# Fitting a nanobody to an Rrf2 family regulator

A tryptophan, broad and aromatic, sits in a helix near the C-terminus of our target, an Rrf2 family transcriptional regulator from Rhizobium radiobacter. Our binder, a nanobody of 121 residues, is modelled against the surface around it. Every structure and outcome here is computed, with no laboratory measurement behind it.

Target sequence: MYITSKSETAIRLLVFHAGRGRPLEPISTKEAAAALGTSADYLRYVSRILSYRGYLIAIKGRGFYLGRNPAEIPIACVLKITQRRTIEYGLVIQDMPKSIFSQFLEEKMGTGTMYFSYALSDLVSDWIAPLSPDR

Starting nanobody: QVQLVESGGRLVQTGGSLRLSCAASGDTSNIAMMGWFRQAPGKEREFVAAISVLLGIMYYADSVAGRFTISRDNAKNTVALQMNSLKPEDTAIYYCAARDRDSPNGPYRYWGQGTQVTVSS

Predicted structure:
Amino acid sequence: MYITSKSETAIRLLVFHAGRGRPLEPISTKEAAAALGTSADYLRYVSRILSYRGYLIAIKGRGFYLGRNPAEIPIACVLKITQRRTIEYGLVIQDMPKSIFSQFLEEKMGTGTMYFSYALSDLVSDWIAPLSPDR
Amino acid sequence: QVQLVESGGRLVQTGGSLRLSCAASGDTSNIAMMGWFRQAPGKEREFVAAISVLLGIMYYADSVAGRFTISRDNAKNTVALQMNSLKPEDTAIYYCAARDRDSPNGPYRYWGQGTQVTVSS
Repeated sequence: MYITSKSETAIRLLVFHAGRGRPLEPISTKEAAAALGTSADYLRYVSRILSYRGYLIAIKGRGFYLGRNPAEIPIACVLKITQRRTIEYGLVIQDMPKSIFSQFLEEKMGTGTMYFSYALSDLVSDWIAPLSPDR
Repeated sequence: QVQLVESGGRLVQTGGSLRLSCAASGDTSNIAMMGWFRQAPGKEREFVAAISVLLGIMYYADSVAGRFTISRDNAKNTVALQMNSLKPEDTAIYYCAARDRDSPNGPYRYWGQGTQVTVSS
């Protein structure tokens, strides 16, 4: 399964929201774009896709906040709304190298035993350290 | 085992800029986060900035947001901290730190020896 840049960005955005620790404070698109190193326009597009399905909640003029508990967001469910279905011709445009994150997602989604059990909260706890020092 | 070596700390004037670098070596395949902490004399060590290796997400303490930029060179296993608009309050020993995924005891297992940054008024 080829992971699209839209799917990668969507999951990275959800991880940023979930790892923030302020569940009802909106994050502006500008702040999220700085954290992800991506354009604000593209991130606004991705945010609206996620908002349509309730993963993010839009606050006009303020940004978005996470609309569901991260433990209740399976990564596979996010991929269902952000991946092109079978309309991707099986052709992969090889003008960009795959990211480490894209390869990780392909591995996780390729194993049936991890498919439904890997939630946004698992990704956050496995890969995002607390921001304070931990001697 | 992972070894971290910082470089670039020096004396600079208020308003100046400085770039710190951290090189990671050894078994780096399991590193989840790399980042920077700092400790001023008589204070607790505090978070400055971190970057997720897998996800590429960049985090900043409020006190440095907009002035400091963390970046990672995937090909060289290095993390850099670009520090602009430096203030005397930024004076500290800056430590590079890394978290692996397998640590049951906490997030940051590996630490460098630190590099001194001094901002004169």

Numbering runs sequentially along each chain, without an antibody scheme, which makes that tryptophan W127. All three of the nanobody's binding loops, CDR1, CDR2 and CDR3, touch it. Replacements are always made in the binder, and each candidate is built on the running best and compared with it.

## CDR2 against the target helices

What are the consequences of S52N and L54E for target engagement?

Result: Much weaker engagement is predicted. In the starting design, binder L54 rests among target I100, F101, F104 and W127, while binder S52 only grazes target W127 and I128. The candidate cannot be placed reliably. Burying a charged glutamate in that nonpolar cluster is a likely cost, although S52N may contribute.

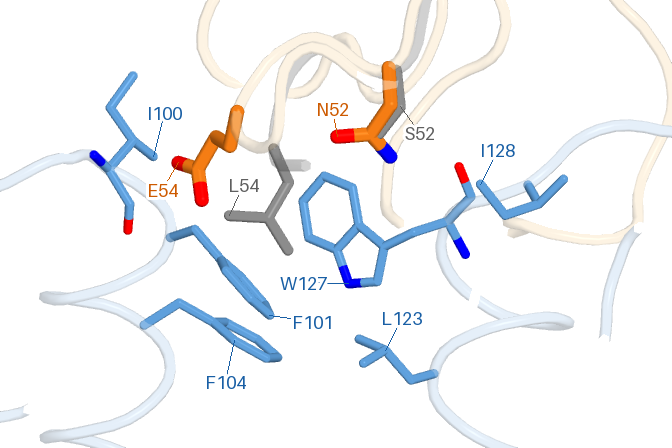
L54E and S52N overlaid on the earlier pose near target I100, F101, F104 and W127, with old side chains gray, new ones orange and target residues blue. These views use one predicted model apiece and draw its polar contacts as dashes; some don't hold up in repeat predictions, and the text doesn't count them.

What happens to affinity when L55D and N105K are introduced?

Result: Predicted affinity falls sharply. Binder L55 lies against target V15 and F101 and has a backbone hydrogen bond to target R12, whereas N105 in CDR3 has no lasting contact. The candidate finds no dependable pose. Aspartate might seem a good partner for the arginine, but it probably suits the nonpolar neighbours poorly. Its effect cannot be separated from the lysine's.

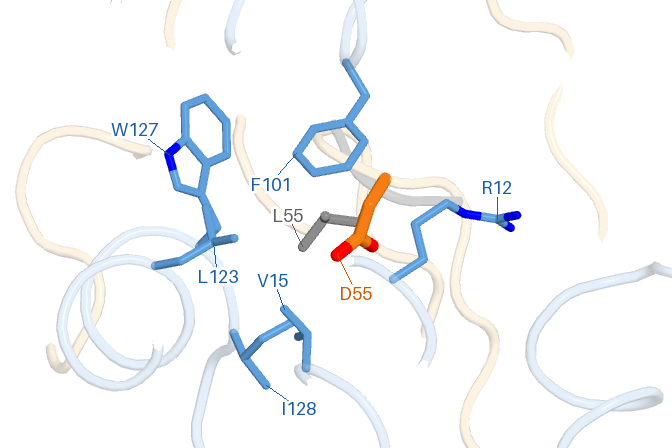
L55D overlaid on the earlier pose near target R12, V15 and F101.

Do M58R and D102S impair binding?

Result: No, they greatly improve predicted binding. Like the methionine before it, binder R58 touches target A35 and pairs with it backbone to backbone. Binder position 102 has no steady contact either way. The gains appear elsewhere: framework D62 forms a salt bridge with target R22, binder R99 meets target I128, and binder N105 hydrogen-bonds to target S125. The benefit seems indirect, and neither replacement can claim it alone. Both enter the running best.

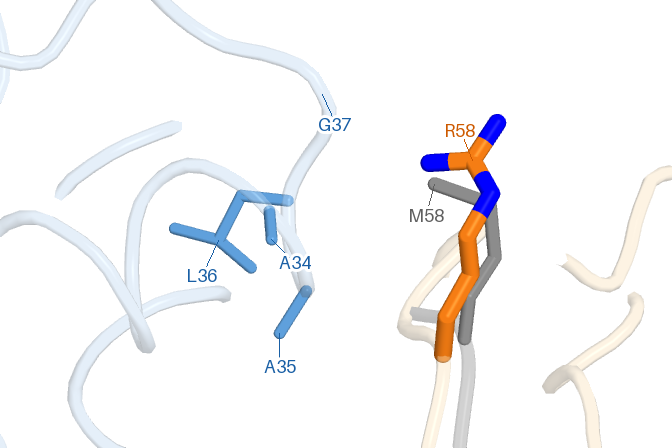
M58R beside target A34, A35, L36 and G37.

## Around W127 and I128

Do I31F, R101F and G106M strengthen or weaken the complex?

Result: They weaken the modelled complex severely. Beforehand, binder R101 leans on target W127, binder I31 brushes that ring, and binder G106 just reaches target P130. Afterwards no reliable pose emerges. Extra aromatic rings could crowd the tryptophan, or losing glycine could restrict CDR3, but we cannot tell which matters.

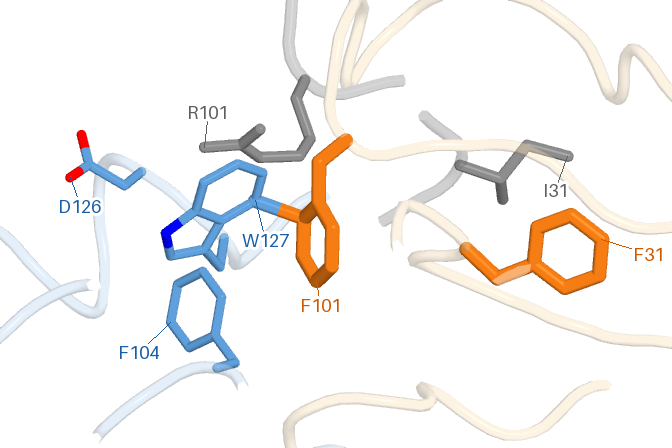
R101F and I31F with target F104, D126 and W127.

Is binding preserved, improved or reduced following N105S?

Result: Reduced, according to the prediction. Binder N105 sits against target S125, hydrogen-bonding through both backbone and side chain. The shorter serine gives up that attachment and only skims target P130 and R135. Binder R99 also loses target S125 and I128, although binder P107 gains target D134. In this version of CDR3, asparagine appears to tether the loop.

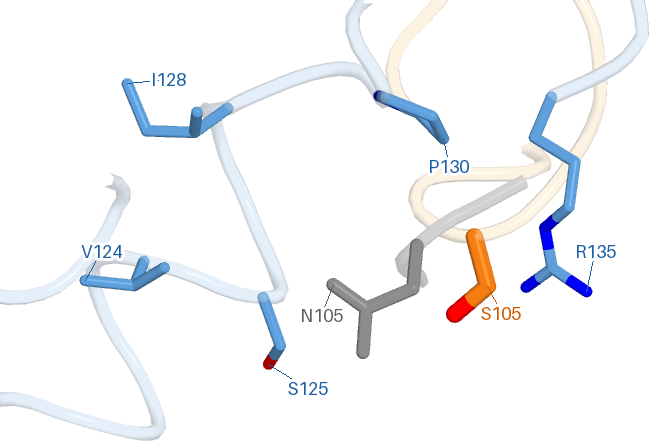
N105S with target S125, I128, P130 and R135.

After Y59F, does the nanobody bind more or less avidly?

Result: More avidly, the model suggests. Y59 in CDR2 contacts target F16, I128 and L131. Phenylalanine keeps these and adds target G19 and R20. Only a hydroxyl has gone, so we may infer that the ring settles more comfortably without a polar tip to accommodate. Y59F joins the running best.

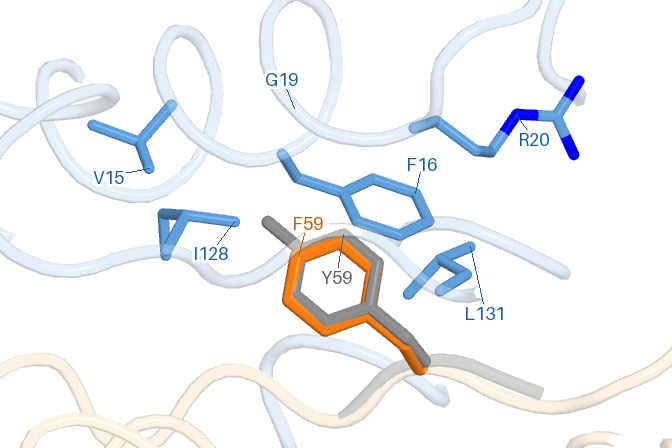
Y59F among target F16, G19, R20, I128 and L131.

What should we expect of target engagement with S52G and G106E?

Result: Engagement is predicted to be far weaker. Binder position 52 loses its light touch on target W127 and I128, as does position 106 on target P130. Binder L55, which by now also reaches target W127, loses that contact. Binder R99 leaves target I128, and the backbone bond between binder N105 and target S125 goes. Adding one glycine and removing another may alter the loop shapes that position these neighbours.

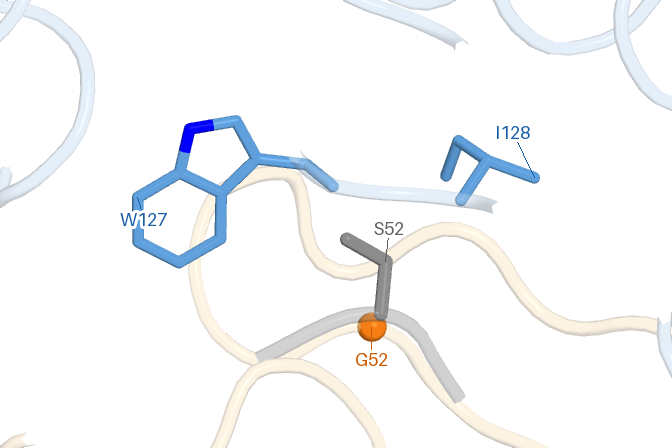
S52G near target W127 and I128.

What happens to affinity when A32D is introduced into CDR1?

Result: Computed affinity drops steeply. The methyl group of binder A32 fits against target W127, while aspartate hardly reaches that ring or target D126. Binder L55 loses the tryptophan too, and several CDR3 contacts rearrange. This replacement stands alone, so the loss belongs to it. A carboxylate is plausibly unwelcome beside both an aromatic ring and another acid.

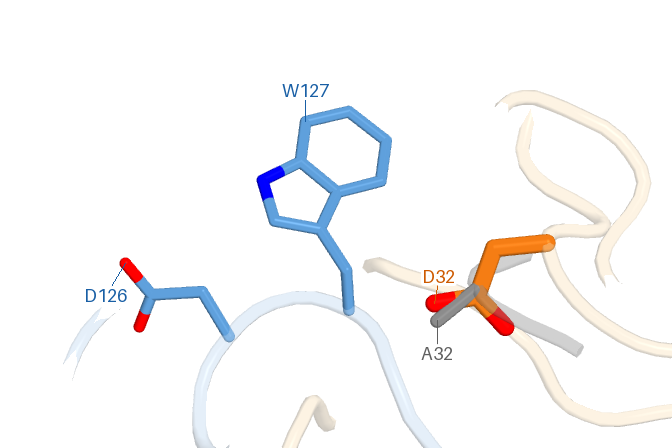
A32D beside target D126 and W127.

## CDR2 along R12, F16 and A35

Do I57F, F59N and Y108R impair binding?

Result: Yes, predicted binding is badly impaired. In the running best, binder I57 nestles among target R12, V15, F16 and L36, binder F59 covers the adjoining patch, and binder Y108 touches target A129. The candidate has no trustworthy pose. Crowding at position 57 and loss of the ring at 59 are reasonable suspects, but the new arginine may also matter.

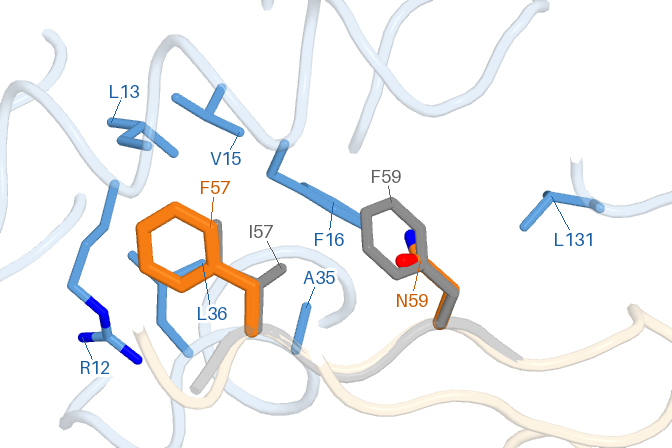
I57F and F59N overlaid on the earlier pose near target R12, V15, F16 and L36.

Do V53W, G56D and R58H strengthen or weaken the complex?

Result: Neither, as far as the prediction shows. Binder D56 retains the backbone hydrogen bond to target R12, and binder H58 retains the pairing with target A35. Main-chain bonds can survive a change of side chain, which may explain the tolerance. Binder V53 scarcely touches target I100, and tryptophan there finds no steady partner. The running best stays as it is.

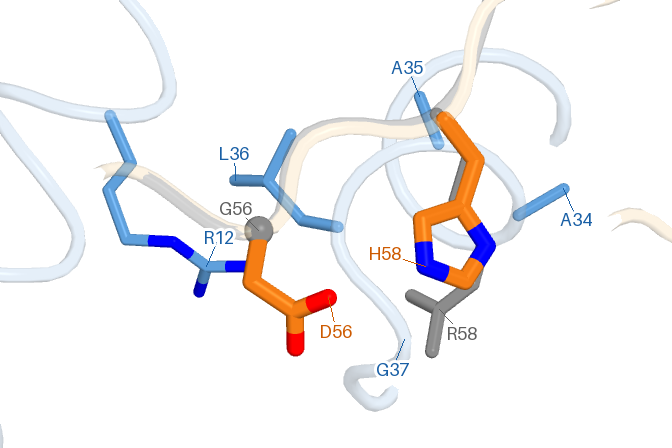
R58H and G56D with target R12, A35 and L36.

Is binding preserved, improved or reduced following L54G, L55K and G106S?

Result: Modelled binding is greatly reduced, and the pose becomes uncertain. The two binder leucines normally share target F101 and W127. Glycine removes one side chain, and lysine brings a charge to the other position, so lost hydrophobic contact is the natural inference. G106S, near target P130, may add to the damage.

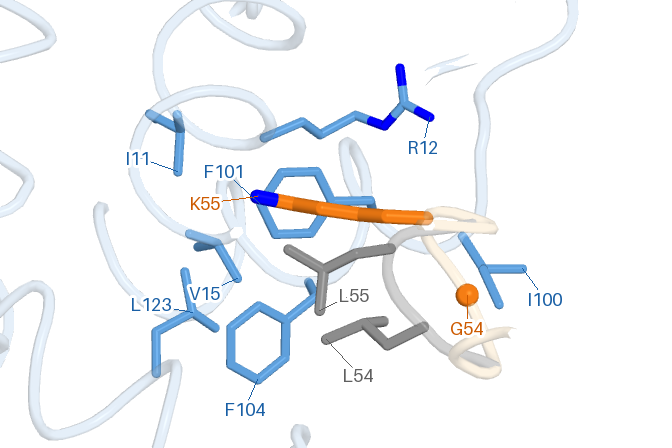
L55K and L54G overlaid on the earlier pose near target R12, V15, I100, F101 and F104.

## CDR3 and the target's C-terminal stretch

After R101P and P107R, does the nanobody bind more or less avidly?

Result: Less avidly, by the model's estimate. Binder P101 still contacts target W127, and binder R107 reaches target D134, where the proline has no steady partner. However, binder R99 loses target I128, and target S125 loses its contact with binder P104 and its backbone bond to binder N105. Proline constrains the backbone, so relocating one may reshape CDR3.

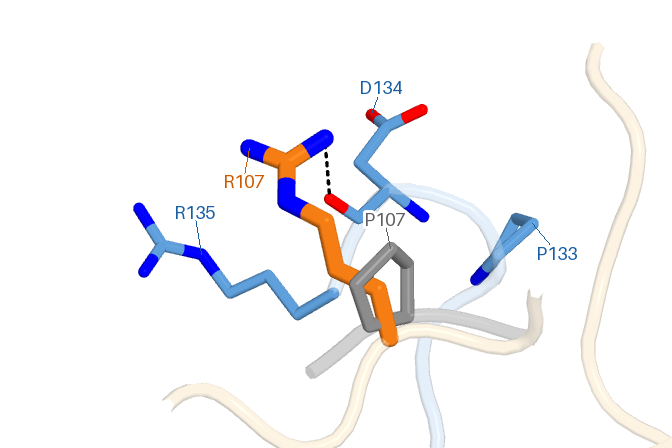
P107R near target P133, D134 and R135.

What do D100E, N105S and P107E mean for target engagement?

Result: Stronger engagement is predicted. Binder positions 100 and 107 have no steady contact before or after, and serine at 105 again gives up target S125. This time, though, binder S102 bonds to target D126 through backbone and side chain, and binder R99 bonds to the backbone of target I128. Binder M33 loses target A129, and framework F37 loses target S132 and P133. The loop seems to find another attachment, so a replacement that hurts alone can belong to a favourable combination. All three are carried forward.

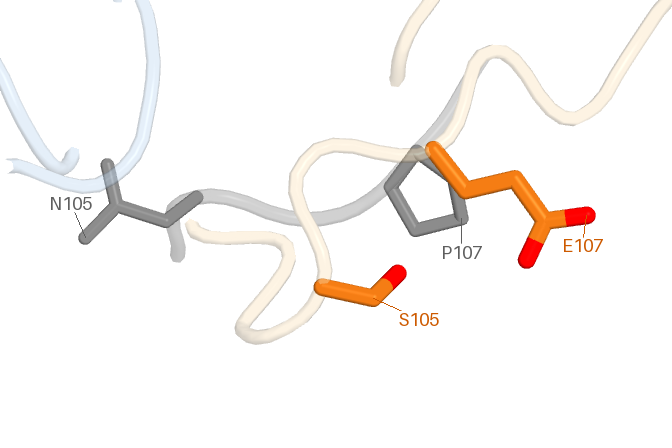
N105S and P107E, with the old binder overlaid on the new pose.

## The surfaces near target F101 and P130

What happens to affinity when L54Q and R101I are introduced?

Result: Expected affinity falls a long way. Binder Q54 keeps target F101 and W127 but loses I100 and F104. Binder I101 keeps target W127 and picks up F104, while binder R99 shifts its hydrogen bond from target I128 to S125. A polar amide probably fills the leucine's place poorly, consistent with the glutamate and glycine candidates, though none isolates position 54.

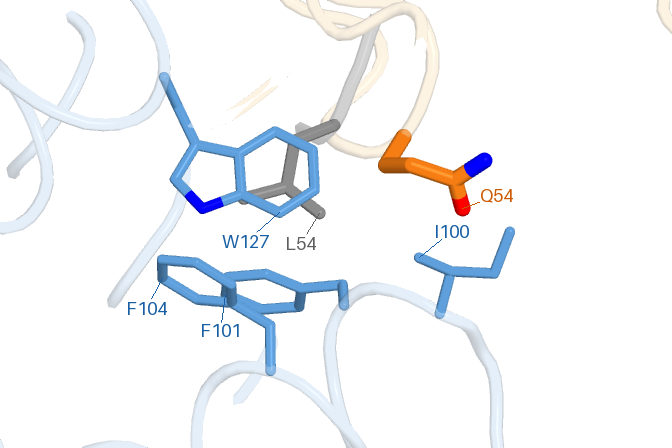
L54Q among target I100, F101, F104 and W127.

Do L55F and R58K impair binding?

Result: Yes, heavily, in the prediction. Binder F55 keeps the leucine's contacts and spreads onto target R12, L123, W127 and I128, and binder K58 still pairs with target A35. Yet binder G56 loses its backbone hydrogen bond to target R12. The larger ring may displace the loop, although the lysine could share responsibility. Touching more of the target does not guarantee a better fit.

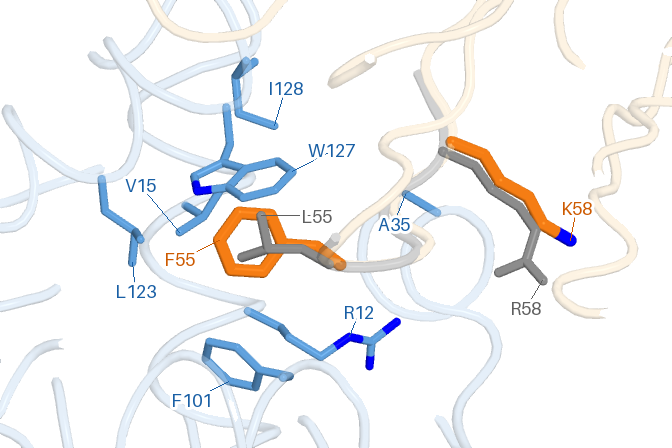
L55F and R58K with target R12, V15, A35, F101 and W127.

Does S105I strengthen or weaken the complex?

Result: It weakens the computed complex markedly. Serine and isoleucine alike only graze target P130, so the local contacts do not explain this. Elsewhere, framework F47 gains target L131, while binder R99 loses its bond to the backbone of target I128. Perhaps the branched, nonpolar side chain disturbs the shape of CDR3.

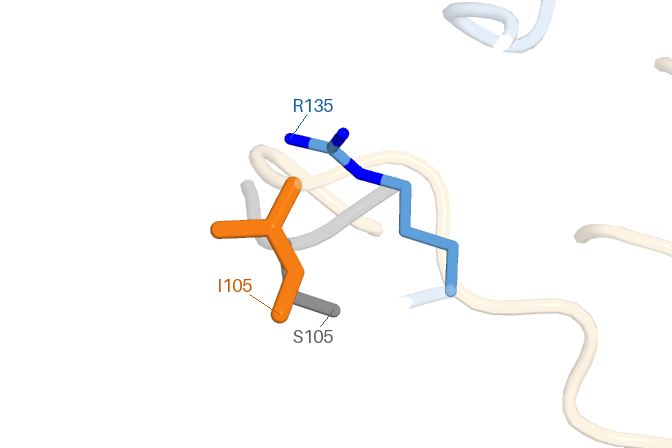
S105I near target R135.

## The whole interface

The best design overall carries M58R, Y59F, D100E, D102S, N105S and P107E. It has a confidently modelled interface and is predicted to bind far better than the start.

Final sequence: QVQLVESGGRLVQTGGSLRLSCAASGDTSNIAMMGWFRQAPGKEREFVAAISVLLGIRFYADSVAGRFTISRDNAKNTVALQMNSLKPEDTAIYYCAARERSSPSGEYRYWGQGTQVTVSS

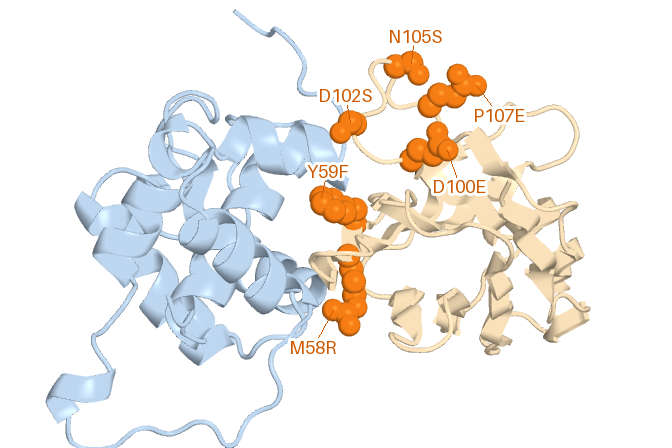
The final complex, with the target pale blue, the binder pale orange and side chains that differ from the start as orange spheres.

So what does this target want? The predictions favour a nonpolar CDR2, with leucines at 54 and 55 against target F101, isoleucine at 57 beside target V15 and F16, and phenylalanine at 59 against target F16, R20 and I128. Target W127 is flanked by the binder's small A32 and long R101. The evidence for positions 32 and 59 comes from single replacements, while the rest is inferred from combinations.

Around this core, the predictions favour polar attachments: backbone bonds from binder 56 and 58 to target R12 and A35, which allow some side-chain variety, a salt bridge from binder D62 to target R22, and hydrogen bonds from binder R99 and S102 to target I128 and D126. They argue against aspartate at binder 32, polar or charged residues at 54 and 55, isoleucine at 105 and, less certainly, aromatic bulk at 55 or 57. Changes in CDR3 are best judged together, since residues that hardly touch the target can alter which bonds their neighbours are predicted to make.